# Side-chain choices in a minibinder against a DUF4286 protein

The target was a DUF4286 domain-containing protein from Bacteroidota.

Target sequence: MLIYNITTHIETQIESEWVEWMRQTYIPLMFATGKFRGATFTKVVQEAHIEGKSYSVQYTTPNKATLESFLAEDAPRLELEAQNKFGNQALSFATELELIGQAQIKEA

Starting binder sequence: NLLSAAEYRRRFESARRYFEEQAKRKGLSEQAESVIEFALKLIAKALRVIAEAGPAADSEEYLRFFAFADFFVEGFRRQYEERYLRPYLAAQ

Predicted structure:
């Protein structure tokens, strides 16, 4: 199981519109590729000495071959969607993560 | 974090030289130019903070900021190389 993590830095002025578009449009488009099983959408809450806001989406995919298929077949079109909508107001980079394990507190 | 402020300064200075060289390329896309510009602004901020903090730059609070900045700078470097530089060079 791999996590395809996308870190995005956005201008503060587009934050509400970008978050809504991510939830209503972009993340659904990522799922429509059939190559991701889940997404965790988070905001970096640590302030920074930098202007703007930073977000992470961790997309879960089964294996490296599936991720490579996404990168070859779908990623250019999806990047163009984001680029056409927000241009340089949203800048992203990817980090590939291997899922080593998860732990959870048992509920009473 | 095992790195000192001096080690982060060297990393930021190296990254600055890299992106300054990339900024000289003609015909880069607007997206590539924006990544370069953002990276250089973040590097400049980090270097200013190191210089202004003086001996205090090795405090945990400052080292966390430098680690954060370094993570973004290196992430945007990878993005730039994979999405913009390689296609640009192949088209030359």
């Amino acid at each position: 199981m791999l996590i395809y993590n996308i870190t995005t830095h956005i201008e503060t002025q587009i934050e509400s519109e970008w978050v809504e578009w991510m939830r209503q449009t972009y993340i659904p488009l990522m799922f429509a590729t059939g190559k991701f099983r889940g997404a965790t959408f988070t905001k970096v809450v640590q302030e920074a000495h930098i202007e703007g806001k930073s977000y992470s989406v961790q997309y879960t995919t089964p294996n490296k071959a599936t991720l490579e298929s996404f990168l070859a077949e779908d990623a250019p079109r999806l990047e163009l969607e984001a680029q056409n909508k927000f241009g340089n107001q949203a800048l992203s980079f990817a980090t590939e993560l291997e899922l080593i394990g998860q732990a959870q507190i048992k509920e009473a | 974090n095992l790195l000192s402020a001096a080690e982060y300064r060297r990393r930021f200075e190296s990254a600055r030289r890299y992106f300054e060289e990339q900024a000289k390329r003609k015909g880069l896309s607007e997206q590539a130019e924006s990544v370069i510009e953002f990276a250089l602004k973040l590097i400049a901020k980090a270097l200013r903070v190191i210089a202004e903090a003086g001996p205090a730059a090795d405090s945990e609070e400052y080292l966390r900021f430098f680690a954060f900045a370094d993570f973004f700078v290196e992430g945007f470097r990878r993005q730039y190389e994979e999405r913009y530089l390689r296609p640009y060079l192949a088209a030359q």

All structures and binding effects here are model predictions, so experiments might show something different.

## The strand face around target T7, S54 and F93

Trial 1 made two mutations, S34Q and F72Y, in the starting binder, which served as the first reference. Taken together, they were predicted to disfavor binding strongly. Binder S34, on helix 2, had hydrogen-bonded to target N88, while F72, on helix 3, had rested against target T7, S54 and F93. The variant could not be placed reliably on the target, so there were no new contacts to interpret, and neither mutation could be singled out.

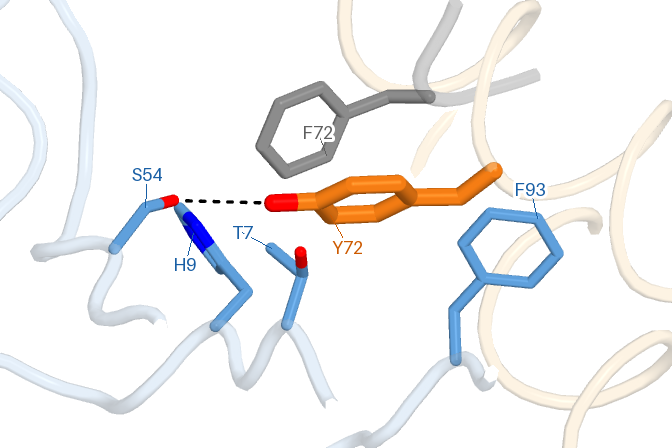
F72Y beside target T7, H9, S54 and F93, with the old side chain gray, the new one orange and target residues blue. Only one of the repeated predictions is pictured each time, with dashes for its possible hydrogen bonds; a bond that most other predictions lack is treated as absent in the text.

Trial 2 tried F72L alone, and the model indicated greatly improved binding. The leucine kept the contact with target F93 but gave up T7 and S54. Meanwhile, binder F68 reached target S54, and binder F76 reached target H9. A smaller hydrophobic residue probably let the neighboring rings settle closer to the strands. This variant became the reference.

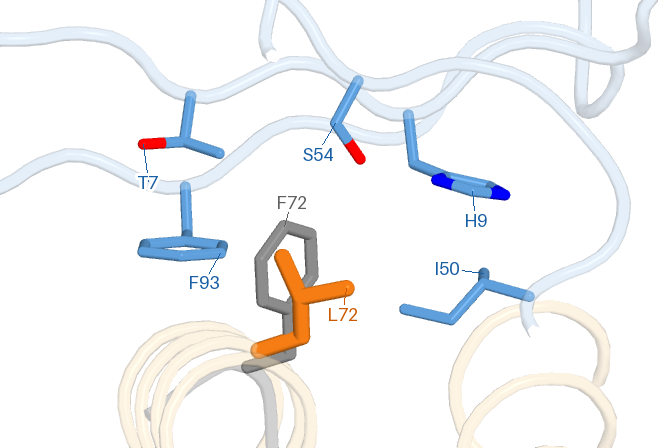
F72L with target T7, H9, I50, S54 and F93.

In trial 3, the affinity of the S34L and F68Y variant was estimated to be far below that of the reference. Binder L34 still touched target N88 but had no hydroxyl to bond with it. On helix 3, Y68 kept target V44, I50 and S54, lost E47 and added a hydrogen bond to S54, while binder F76 came away from target H9. The new bond evidently did not offset the cost, which could have come from either mutation.

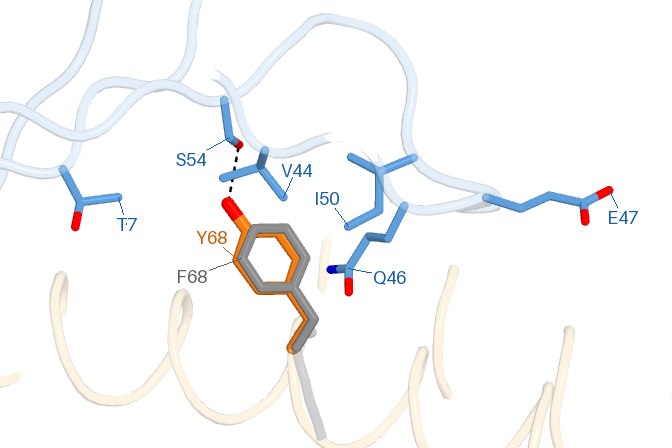
F68Y among target T7, V44, Q46, E47, I50 and S54.

Trial 4 introduced F76V, which on its own was predicted to disfavor binding strongly. The phenylalanine on helix 3 had spanned target H9, L91, S92 and F93, and with valine there the model found no dependable arrangement for the complex. A short, branched side chain probably could not cover that patch, and valine also suits a helix less well.

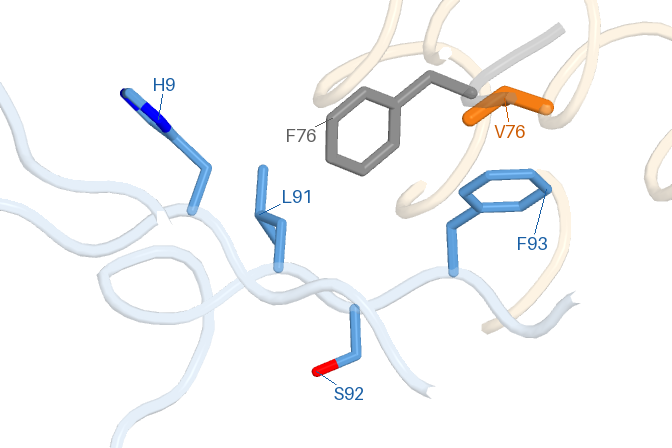
F76V facing target H9, L91, S92 and F93.

For F68V, in trial 5, the model showed severely impaired binding. Binder F68 had lain against target V44, E47, I50 and S54, whereas valine only grazed V44, E47 and I50 and missed S54. Hydrophobic character alone seemed insufficient here without the reach of the ring.

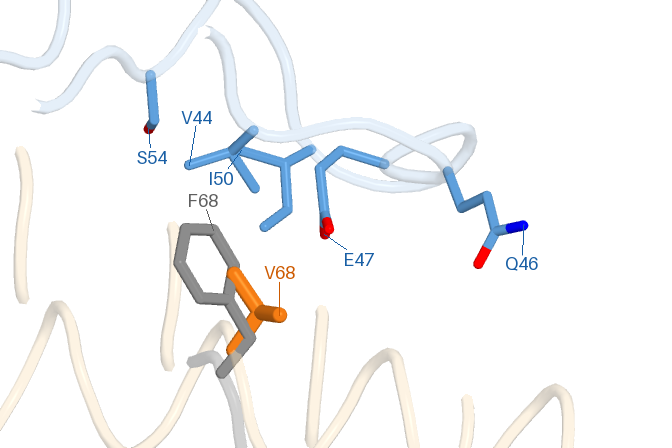
F68V with target V44, Q46, E47, I50 and S54.

## Helix 2 along target H9, H49 and N88

Trial 6 combined F38G and L42F, and the variant's affinity was estimated to be much higher than that of the reference. Binder F38 had covered target H9 and L91, while glycine only brushed N88 and L91. One helical turn along, the new F42 picked up target H9 and kept the I50 contact that leucine had made. Binder S34 traded its side-chain bond with target N88 for hydrogen bonds involving backbone atoms, and binder Q31 reached target L80.

In effect, the ring facing H9 moved along the helix, which may have let the helix sit closer to the target's N88 loop. Neither mutation was tested alone, so the credit belonged to the pair, and both were carried into the new reference.

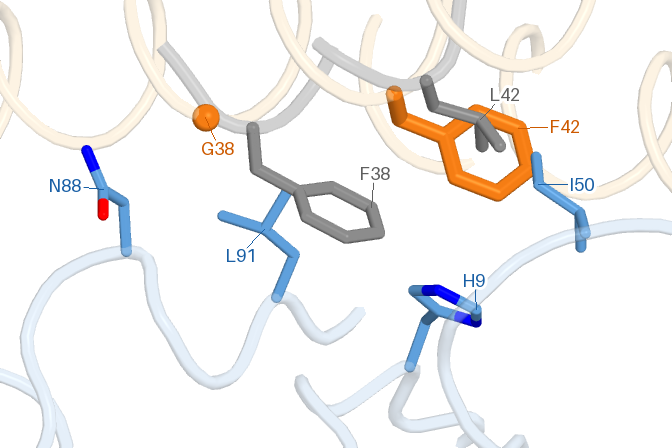
F38G and L42F near target H9, I50, N88 and L91, with the old binder laid onto the new pose.

Trial 7 paired V49N on helix 2 with E61T on helix 3, and together they appeared binding-neutral in the prediction. Binder N49 stayed against target H49, as valine had, and added a hydrogen bond to its backbone. Binder E61 had touched and hydrogen-bonded to the same histidine, but threonine made no lasting contact. Gain and loss may have cancelled, or both may have been minor. The reference was unchanged.

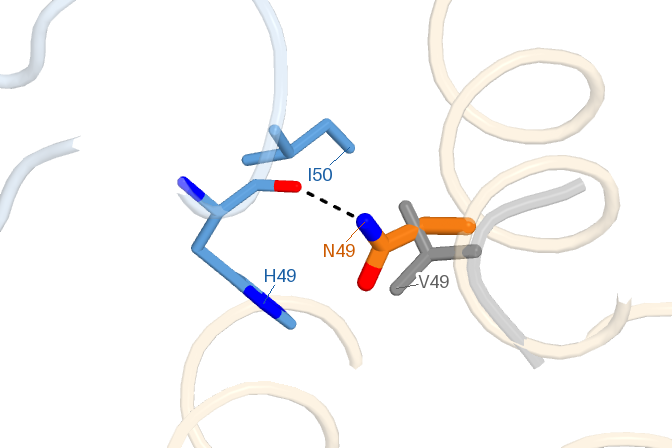
Binder mutation V49N next to target H49 and I50.

Trial 8 made V35Q and G38V, for which the model returned sharply impaired binding. Both positions had only skimmed the target. Now Q35 pressed against target L91, and V38 against N88 and L91, but binder S34 lost its backbone-mediated bonds to target N88. The added bulk plausibly pushed helix 2 off that loop, although a polar glutamine against a leucine could also have contributed.

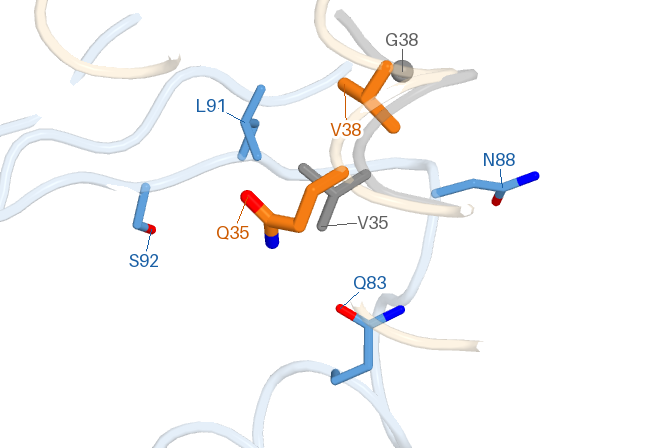
G38V and V35Q with target Q83, N88, L91 and S92.

## Helix 3 around target F93

In trial 9, the F71N variant's affinity was estimated to be lower than that of the reference. Binder F71 had leaned on target F93, which asparagine hardly reached, and binder Q79 lost its contact with target S92. A small polar amide was probably a poor substitute for contact between aromatic rings.

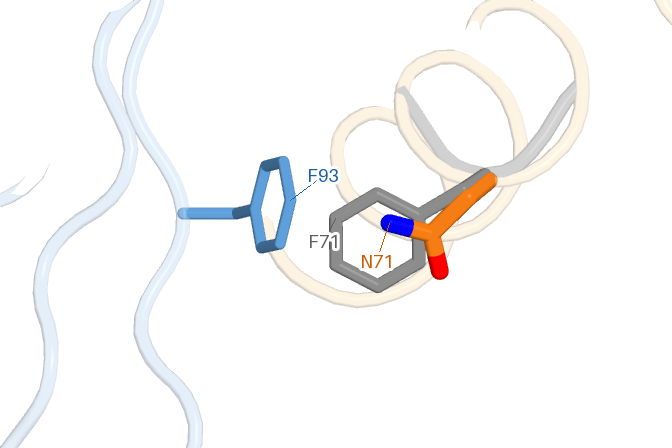
F71N opposite target F93.

Trial 10 tested G75Q, and taken alone it was predicted to disfavor binding heavily. Glycine had made only glancing contact with target F93, while glutamine sat directly against it. Some contacts appeared elsewhere, but binder Q31 lost target L80 and Q83, and the backbone of binder S34 lost its bond to target N88. The glycine may have left room for the target's ring, so that filling the space shifted the whole binder.

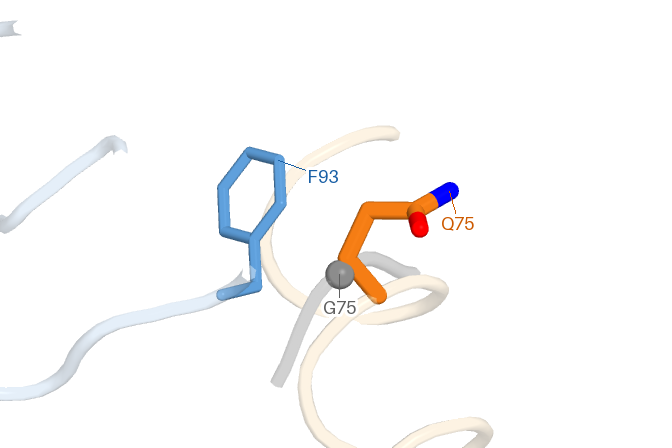
G75Q beside target F93.

The model output for A39W with L72N, in trial 11, was greatly impaired binding. Despite its size, W39 on helix 2 touched target L91 as faintly as alanine had. Binder N72 kept target F93 but lost H9. Binder F42 also left target I50, and the salt bridge from binder K41 to target E11 disappeared. Burying an amide in place of leucine could have been costly, as could accommodating the tryptophan, and the trial did not separate the two.

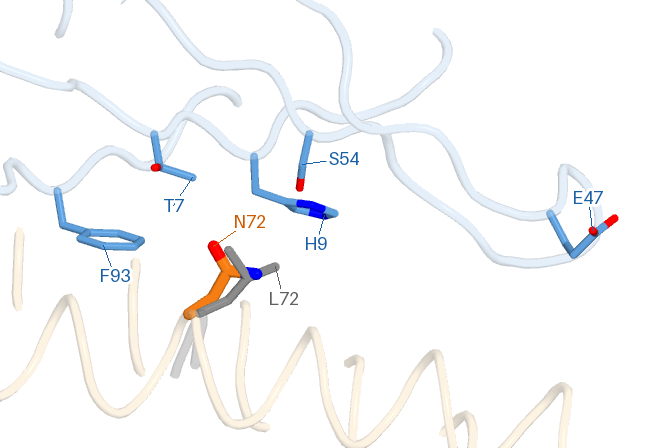
L72N among target T7, H9, E47, S54 and F93.

Trial 12 made F76Y, and the estimated affinity fell below that of the reference. Tyrosine lay against target L91 and F93 just as phenylalanine had. Elsewhere, binder Q79 lost target S92, and binder K45 gained a bond to the backbone of target E51. These contacts did not clearly explain the result, though the hydroxyl may have been partly buried without a partner.

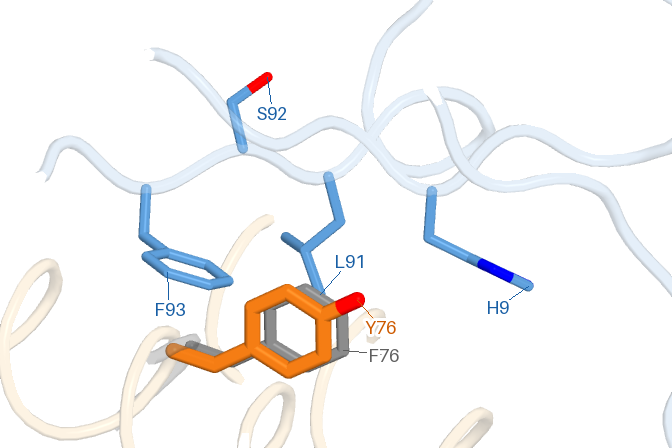
F76Y with target H9, L91, S92 and F93.

## The target's H49 loop and the neighboring strands

Trial 13 introduced F65D on helix 3, which on its own was predicted to favor binding. The phenylalanine had rested on target H49 and I50. Aspartate instead sat against target A48 and hydrogen-bonded to both the backbone and the side chain of H49. Loops often leave backbone NH groups available, and a short carboxylate is well suited to accept bonds from them, which probably outweighed the lost hydrophobic contact. F65D was carried into the reference.

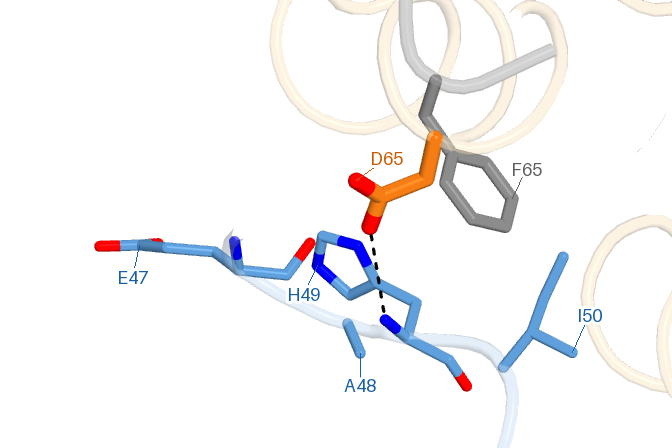
F65D alongside target E47, A48, H49 and I50.

For F76S, in trial 14, the model indicated impaired binding. Serine retained target L91 but lost H9 and F93, and binder Q79 again came off target S92. Together with the valine and tyrosine results, this suggested that the site suited a large ring with no polar group.

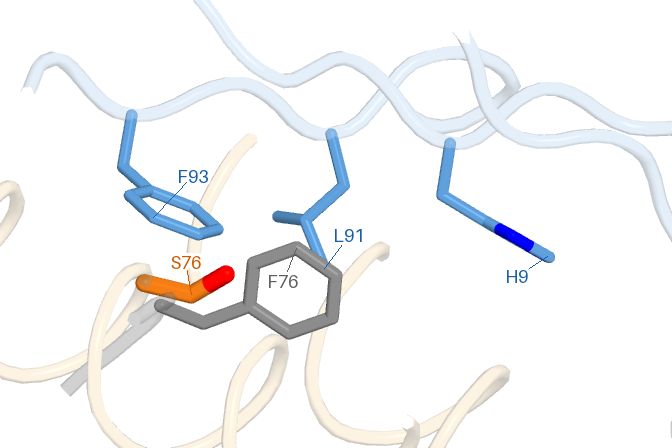
F76S facing target H9, L91 and F93.

In trial 15, the E61N variant's affinity was estimated to be close to that of the reference. Binder E61 had hydrogen-bonded to target H49, but it also sat near the like charge of target E47. Asparagine still touched H49 while giving up both the bond and the repulsion, which may have been an even trade. The reference kept E61.

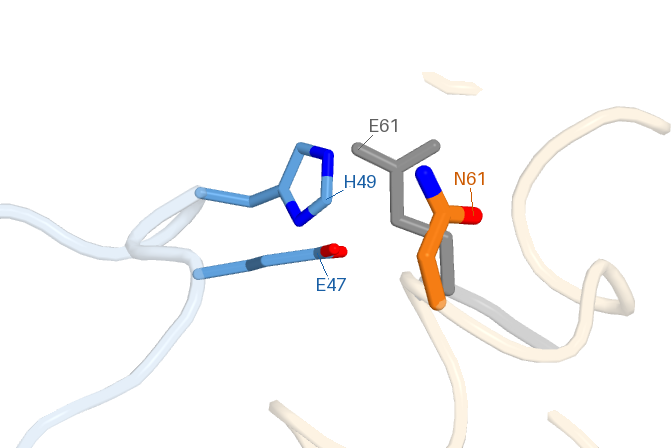
E61N near target E47 and H49.

Trial 16 tried E61H, which by itself appeared binding-neutral in the model. Histidine also stayed against target H49 without the hydrogen bond, and it was not carried forward. With threonine, asparagine and histidine all tolerated, the first alongside V49N, binder position 61 seemed to have little say in predicted affinity.

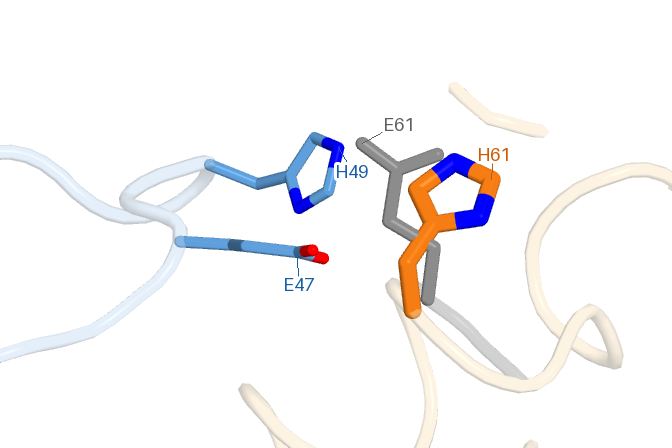
E61H with target E47 and H49.

## The surface around target H9

Trial 17 combined L72F with R78H, and the model showed impaired binding. Binder F72 added target T7 and S54 to the H9 and F93 contacts that leucine had made, while H78, also on helix 3, lost the arginine's faint touch on F93. Binder F42 came off target I50, and binder F68 came off target V44. The larger ring seemed to gain contacts at its neighbors' expense, in line with trial 2, although a contribution from R78H could not be excluded.

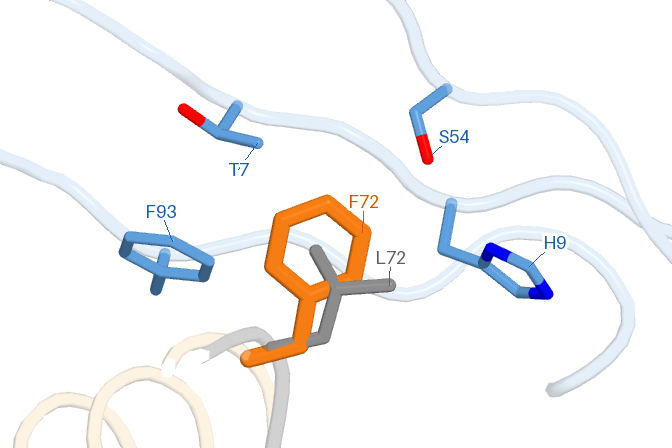
L72F beside target T7, H9, S54 and F93.

In trial 18, the F42Q variant's affinity was estimated to be lower than that of the reference. Glutamine stayed against target H9 and even hydrogen-bonded to it, but lost I50. Binder L72 also lost target F93, and binder S34 lost its bond to the backbone of target N88. The new polar contact apparently could not replace a ring bridging the strand and the loop.

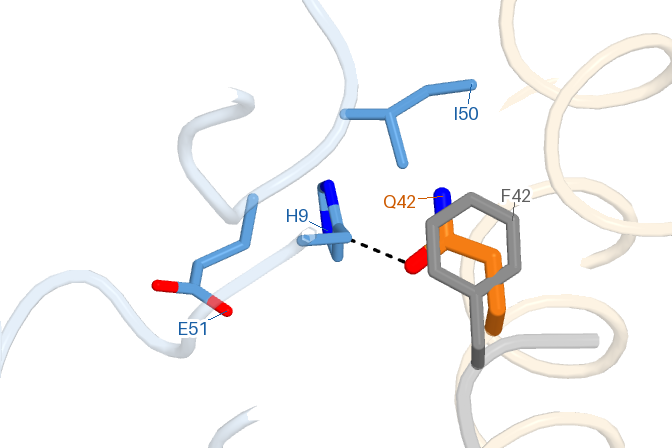
F42Q with target H9, I50 and E51.

## The whole interface

The best design overall came from trial 13. It carried F38G, L42F, F65D and F72L, and it was predicted to bind far better than the starting binder, with a confidently modelled interface.

Final binder sequence: NLLSAAEYRRRFESARRYFEEQAKRKGLSEQAESVIEGALKFIAKALRVIAEAGPAADSEEYLRDFAFADFLVEGFRRQYEERYLRPYLAAQ

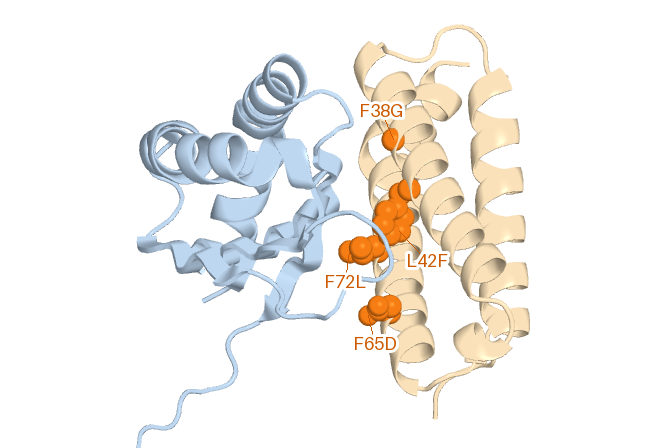
The final complex, with the target pale blue, the binder pale orange and the side chains that differ from the start as orange spheres.

The predictions favored a hydrophobic center with carefully matched side-chain sizes. That meant phenylalanine at binder position 42 against target H9 and I50, at 68 against V44 and S54, at 71 against F93, and at 76 across H9, L91 and F93. Among those rings, leucine suited position 72 better than another phenylalanine. Glycine was favored over glutamine at 75, and glycine at 38 did well in combination with F42.

Around that center, the predictions favored short polar side chains able to bond with the target's loop backbone, most clearly binder D65 at target H49. Binder S34 played a similar part at target N88, though it was never mutated alone. Salt bridges from binder K41, K45 and R83 to target E11, E51 and E79, respectively, were modelled but not directly tested, and position 61 was permissive.

The changes to avoid, by these predictions, were shrinking the central phenylalanines or making them polar, and adding bulk at 75 or, less certainly, around 35 and 38. An extra contact or hydrogen bond at the mutated residue often came with weaker predicted binding when neighboring residues lost their own hold on the target.